Designing a minibinder for a YjbQ family protein

A histidine on one of the target's helices is the landmark of this site on a bacterial YjbQ family protein. Charged residues follow it along the helix, and a strand runs nearby. All structures and outcomes here come from a structural model, so they are plausible predictions that no experiment has checked.

Target: MIFLRNYFLNTTPEVDVLSVIHEVTRTIRESAASEGLVTISVPAPGGALAILEPLPDIIAKFKEAIRIFPGENEQTKNRRKEEVLVGPRVVAAILGKSLSIPFKDGRLLLAPREEPVLVDLERKGLRREFYVQVVGADMRQQGRVPQQMARR

Starting binder, 91 residues: MSLTEMAEELVRQMEEYEASGGRGPEEMKQILVESLDAIRDALPGNSEDYQRVANRARRAKIRAMEGDLEKSMKGVRKLLRLVREVERRHQ

Each trial makes replacements in the binder and is compared with the running best, initially the starting design.

1. What happens with N46D+E48Y? Binding is predicted to diminish sharply. Binder loop residue N46 grazes target R5, N6, Y7 and R26, while E48 in helix 3 brushes target R127. An aspartate might seem suited to nearby arginines, but the variant has no reliable pose, and such faint contacts do not explain why.

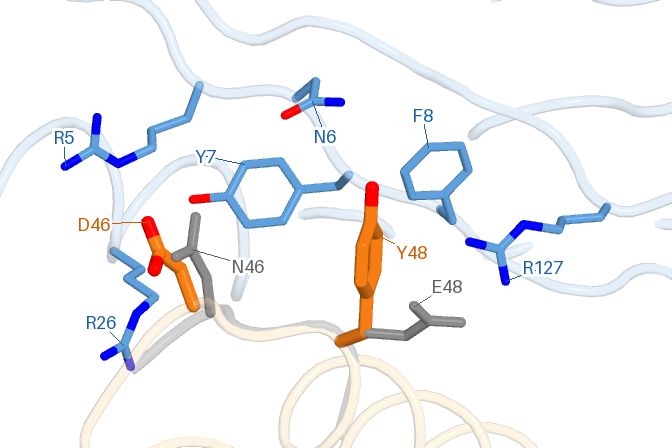
N46D+E48Y overlaid on the earlier pose near target R5, Y7, R26 and R127, with old side chains gray, new ones orange and target residues blue. The close-ups each come from a single predicted structure, whose polar contacts are dashed; the description keeps to bonds found in a majority of the models.

2. How does D37S+R58H fare? It is predicted to be very harmful. D37 in binder helix 2 hydrogen-bonds to target H22. R58 in helix 3 lies against target L9 and L18, bonds to the S19 backbone and forms a salt bridge with E23. The variant's placement is uncertain; histidine probably lacks the reach and charge for all these jobs.

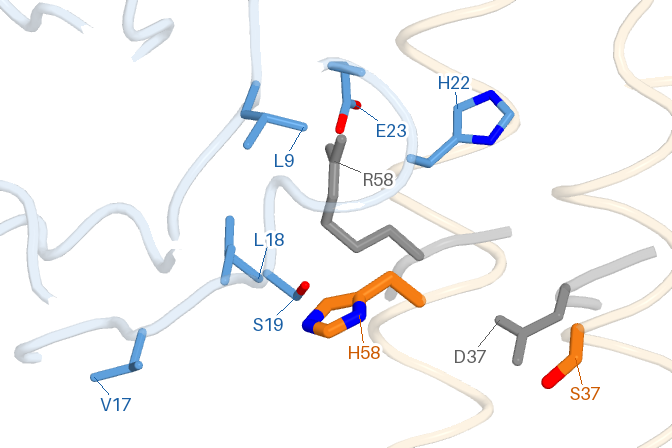
D37S+R58H with target L9, L18, S19, H22 and E23.

3. What about Q51V+R59H? The pair is predicted to diminish binding greatly. In binder helix 3, Q51 rests on target Y7 and bonds to the F8 backbone, while R59 bonds to the target's N10 backbone and pairs with D16. No dependable pose emerges, perhaps because valine's side chain cannot hydrogen-bond and histidine is mostly uncharged.

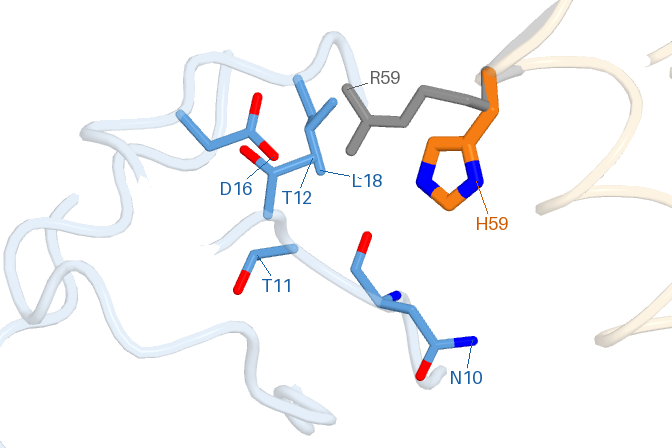
R59H overlaid on the earlier pose, with target N10, D16 and L18.

4. Where does R59S+M65W lead? To a steep predicted loss of binding. Serine is likely too short to reach target D16, and tryptophan may crowd target P56, which the flexible M65 of helix 3 covers. Without a trustworthy pose, either could be responsible.

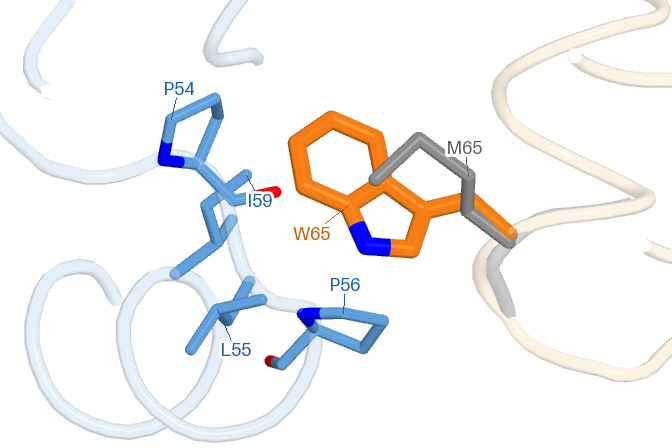
M65W overlaid on the earlier pose, with target P54, L55 and P56.

5. What does L43I+R59Y do? This too is predicted to be very harmful. Binder loop position 43 keeps its backbone hydrogen bond to target R26. Y59 still bonds to the target's N10 backbone and leans on N10, T12 and L18, but the D16 salt bridge becomes a hydrogen bond, and binder D37 stops packing against target H22. Added contact may not repay lost charge pairing.

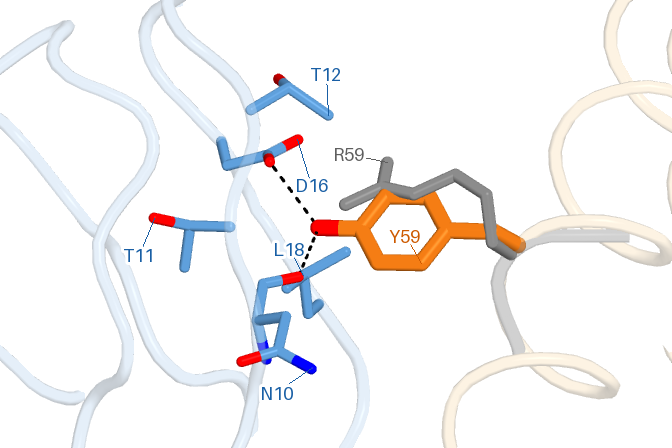
R59Y with target N10, T12, D16 and L18.

6. And N55Y+R59N? Predicted binding drops drastically. N55 in binder helix 3 bonds to the target's F8 backbone and sits against L9. The model cannot place the variant with confidence; tyrosine may be too large here, and asparagine at 59 cannot form a salt bridge.

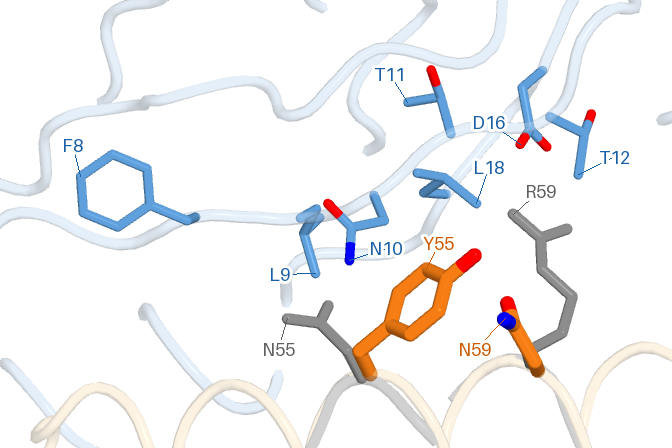
N55Y+R59N with target F8, L9, N10 and D16.

7. What comes of R40K+E66K? It is predicted to diminish binding severely. R40 in binder helix 2 lies on target H22 and pairs with E23, while E66 in helix 3 skims target P56. Lysine keeps the charge at 40 and reverses it at 66, but with no settled pose the cause stays open.

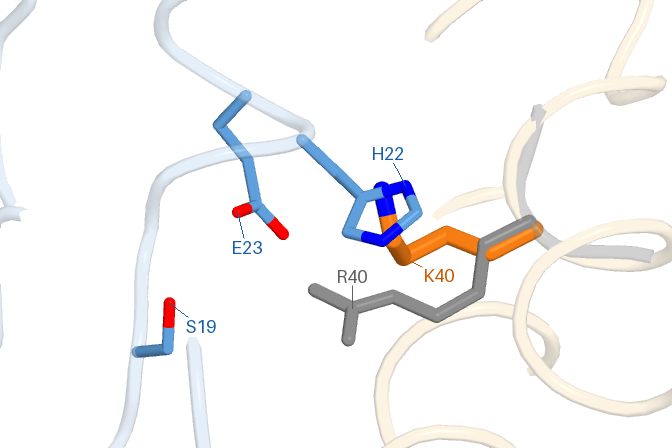
R40K overlaid on the earlier pose, with target S19, H22 and E23.

8. What follows from N46A+R63Y? The pair is predicted to boost binding and becomes the running best. A46 nestles against target R5, which asparagine only grazed, and binder Q51 gains a bond to the target's N6 backbone. A small side chain may let the loop settle closer. Position 63 in helix 3 makes no lasting target contact before or after, though an indirect contribution is possible.

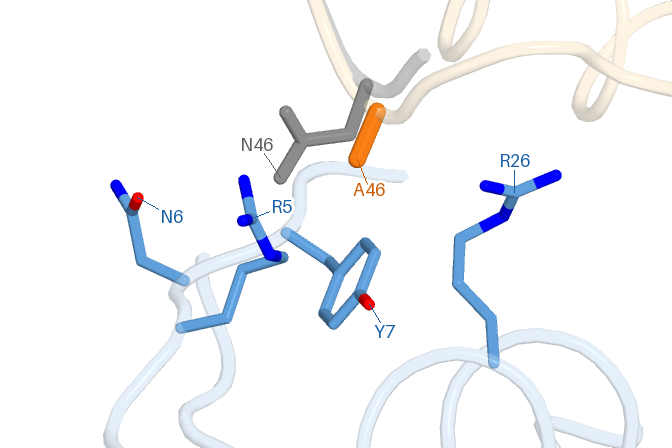
N46A with target R5, N6, Y7 and R26.

9. How about D37N+L43Y? It is predicted to be highly harmful. Binder D37 lies against target H22, and the L43 backbone bonds to target R26. The variant finds no convincing pose; lost charge beside the histidine or a ring distorting the loop could be why.

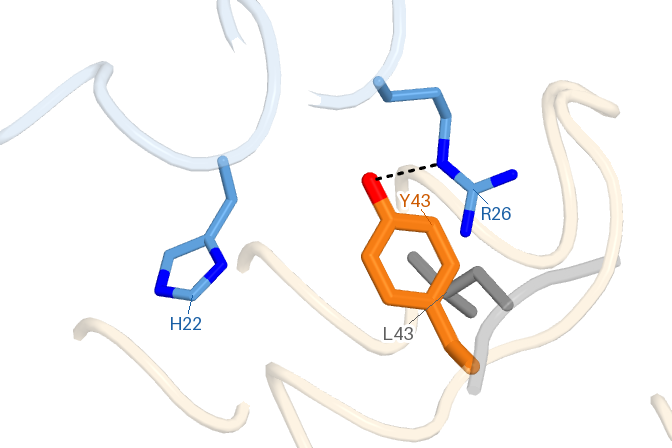
L43Y with target H22 and R26.

10. What is the effect of P44T+R59S? Binding is predicted to diminish markedly, and the pose is uncertain. Binder P44 hardly meets target R26 but may stiffen its loop, while serine at 59 again gives up the charge facing target D16.

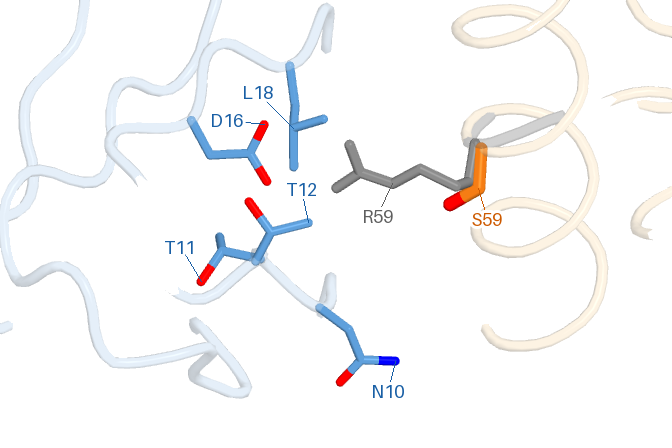
R59S overlaid on the earlier pose, with target N10, D16 and L18.

11. Where does P44N+N55Y leave the design? Far behind in predicted binding, with no reliable placement. The loop loses its proline, and tyrosine displaces the amide that bonds to the target's F8 backbone. Both replacements echo earlier losses, but neither is tested alone.

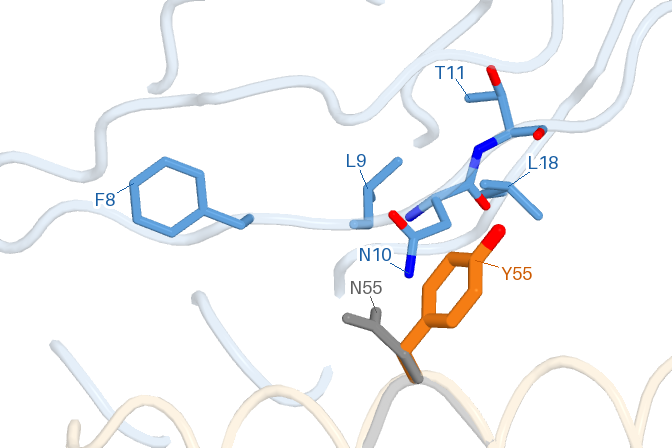
N55Y overlaid on the earlier pose, with target F8, L9 and N10.

12. What does R40H+A54H bring? It is predicted to be harmful. In binder helix 3, H54 lies on target H22 and bonds to E23, which alanine scarcely reached. However, H40 only brushes H22 and lacks the E23 salt bridge, and binder D37 and D41 lose their hold on H22. The new contacts seem to displace old ones.

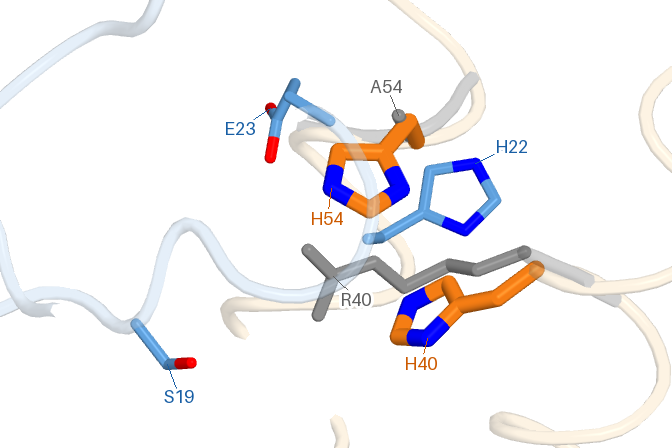
R40H+A54H with target S19, H22 and E23.

13. How does A46E+Q51I turn out? A large fall in binding is predicted, with no dependable pose. Glutamate may crowd the spot where alanine meets target R5, and isoleucine cannot reproduce Q51's bonds to the target's N6 and F8 backbone.

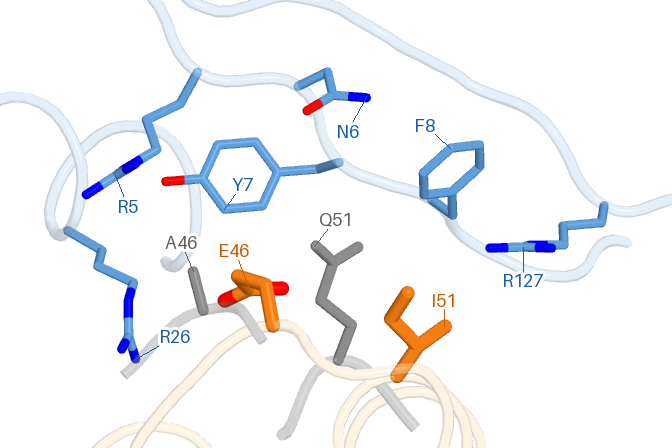
A46E+Q51I with target R5, N6, Y7 and F8.

14. What of G45Y+N55V? The pair is predicted to be strongly harmful, and its placement is unclear. Binder G45, just touching target R26 and E30, may allow a turn that tyrosine resists. Valine at 55 has no amide to offer the target's F8 backbone.

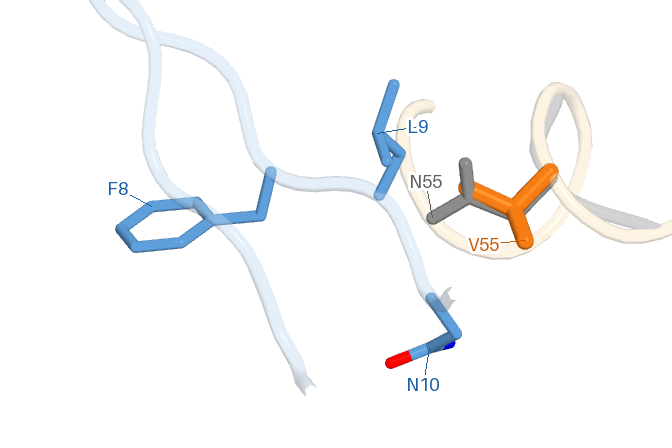
N55V overlaid on the earlier pose, with target F8, L9 and N10.

15. What results from E34R+A54L? It is predicted to be harmless but no help, so the running best stands. Position 34 in binder helix 2 stays clear of the target. L54 presses on target H22 and E23, while binder D37 and D41 lose contacts with H22 and R40 loses its salt bridge. Gains and losses appear to cancel.

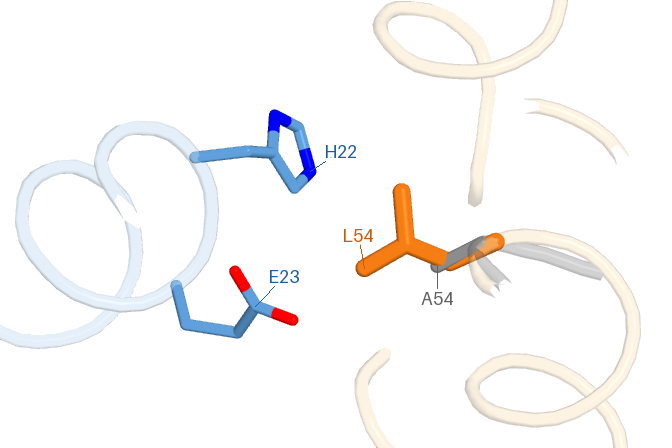
A54L with target H22 and E23.

16. What happens under D37A+M65A? Binding is predicted to diminish greatly. Binder A37 no longer holds target H22, and A65 barely reaches target P56. Both alanines are presumably too short, weakening two separate patches at once.

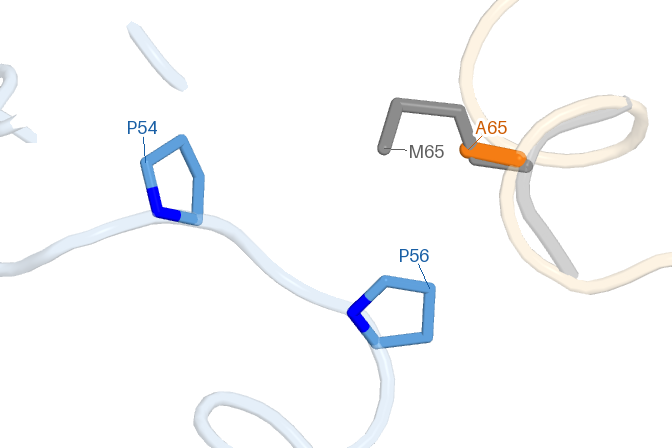
M65A with target P54 and P56.

17. How does R40M+V76A compare? It is predicted to be helpful and becomes the running best. M40 still lies on target H22, without the salt bridge to E23. A flexible, uncharged chain may suit the ring's face, although position 76 in helix 4, which has no steady target contact, could also contribute.

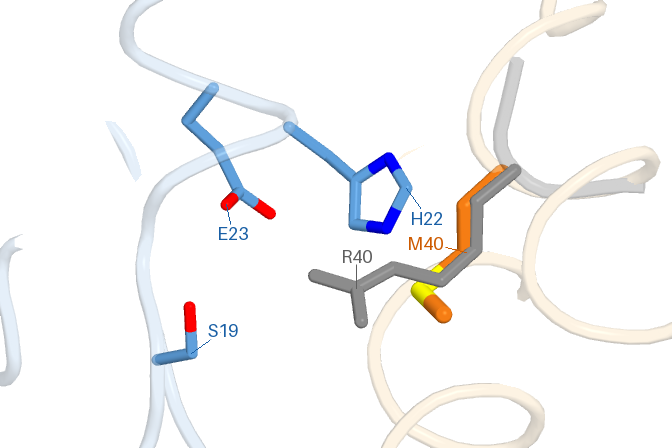
R40M with target S19, H22 and E23.

18. What does L43T+E66A change? It is predicted to diminish binding substantially. T43 keeps the backbone bond to target R26, and binder D41 adds another. Yet A46 slips off target R5, and A66 only skims target P56, which E66 covers in the running best. Lost packing probably outweighs the added bond.

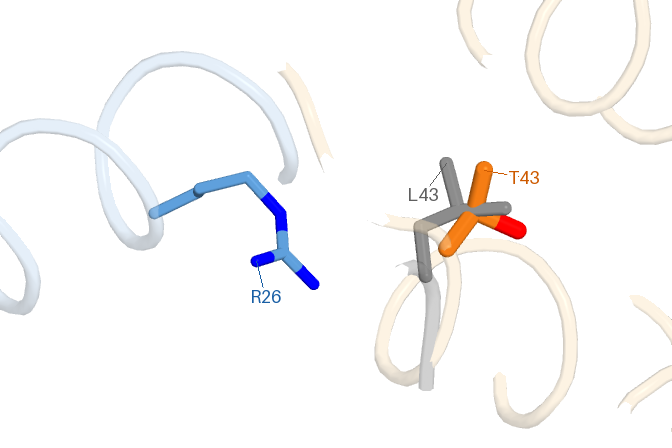
L43T with target R26.

The best design overall comes from trial 17 and carries R40M+N46A+R63Y+V76A. It is predicted to bind far better than the start, with a confidently modelled interface.

Final binder: MSLTEMAEELVRQMEEYEASGGRGPEEMKQILVESLDAIMDALPGASEDYQRVANRARRAKIYAMEGDLEKSMKGARKLLRLVREVERRHQ

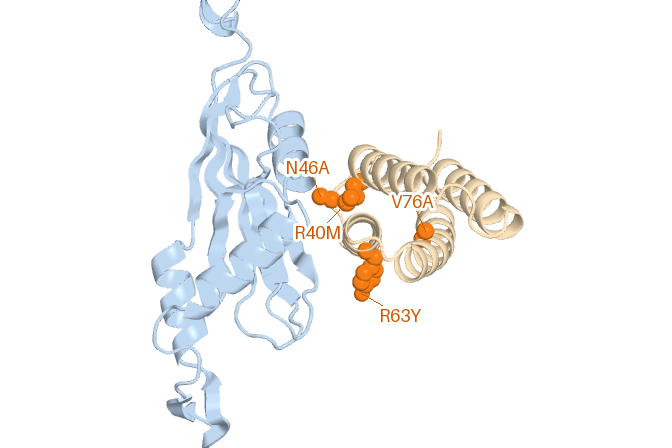
The final complex, with the target pale blue, the binder pale orange and side chains that differ from the start as orange spheres.

What does this target want? Since every trial pairs two replacements, single positions are judged by inference. Along the target's strand, the predictions favor amides at binder 51 and 55 for backbone hydrogen bonds, with a small alanine at 46 against target R5. They favor long, positive arginines at 58 and 59, pairing with target E23 and D16. Around target H22, they favor aspartates at 37 and 41 and methionine at 40. Binder L43 bonds through its backbone to target R26, E48 pairs with target R127, and M65 and E66 supply the length to cover target P56.

The predictions argue against replacing either arginine, removing those amides or D37, putting an acid at 46, disturbing loop residues 43 to 45, or shortening the side chains over target P56. Extra bulk at binder 54 brings no predicted gain, apparently because it trades away existing contacts with target H22.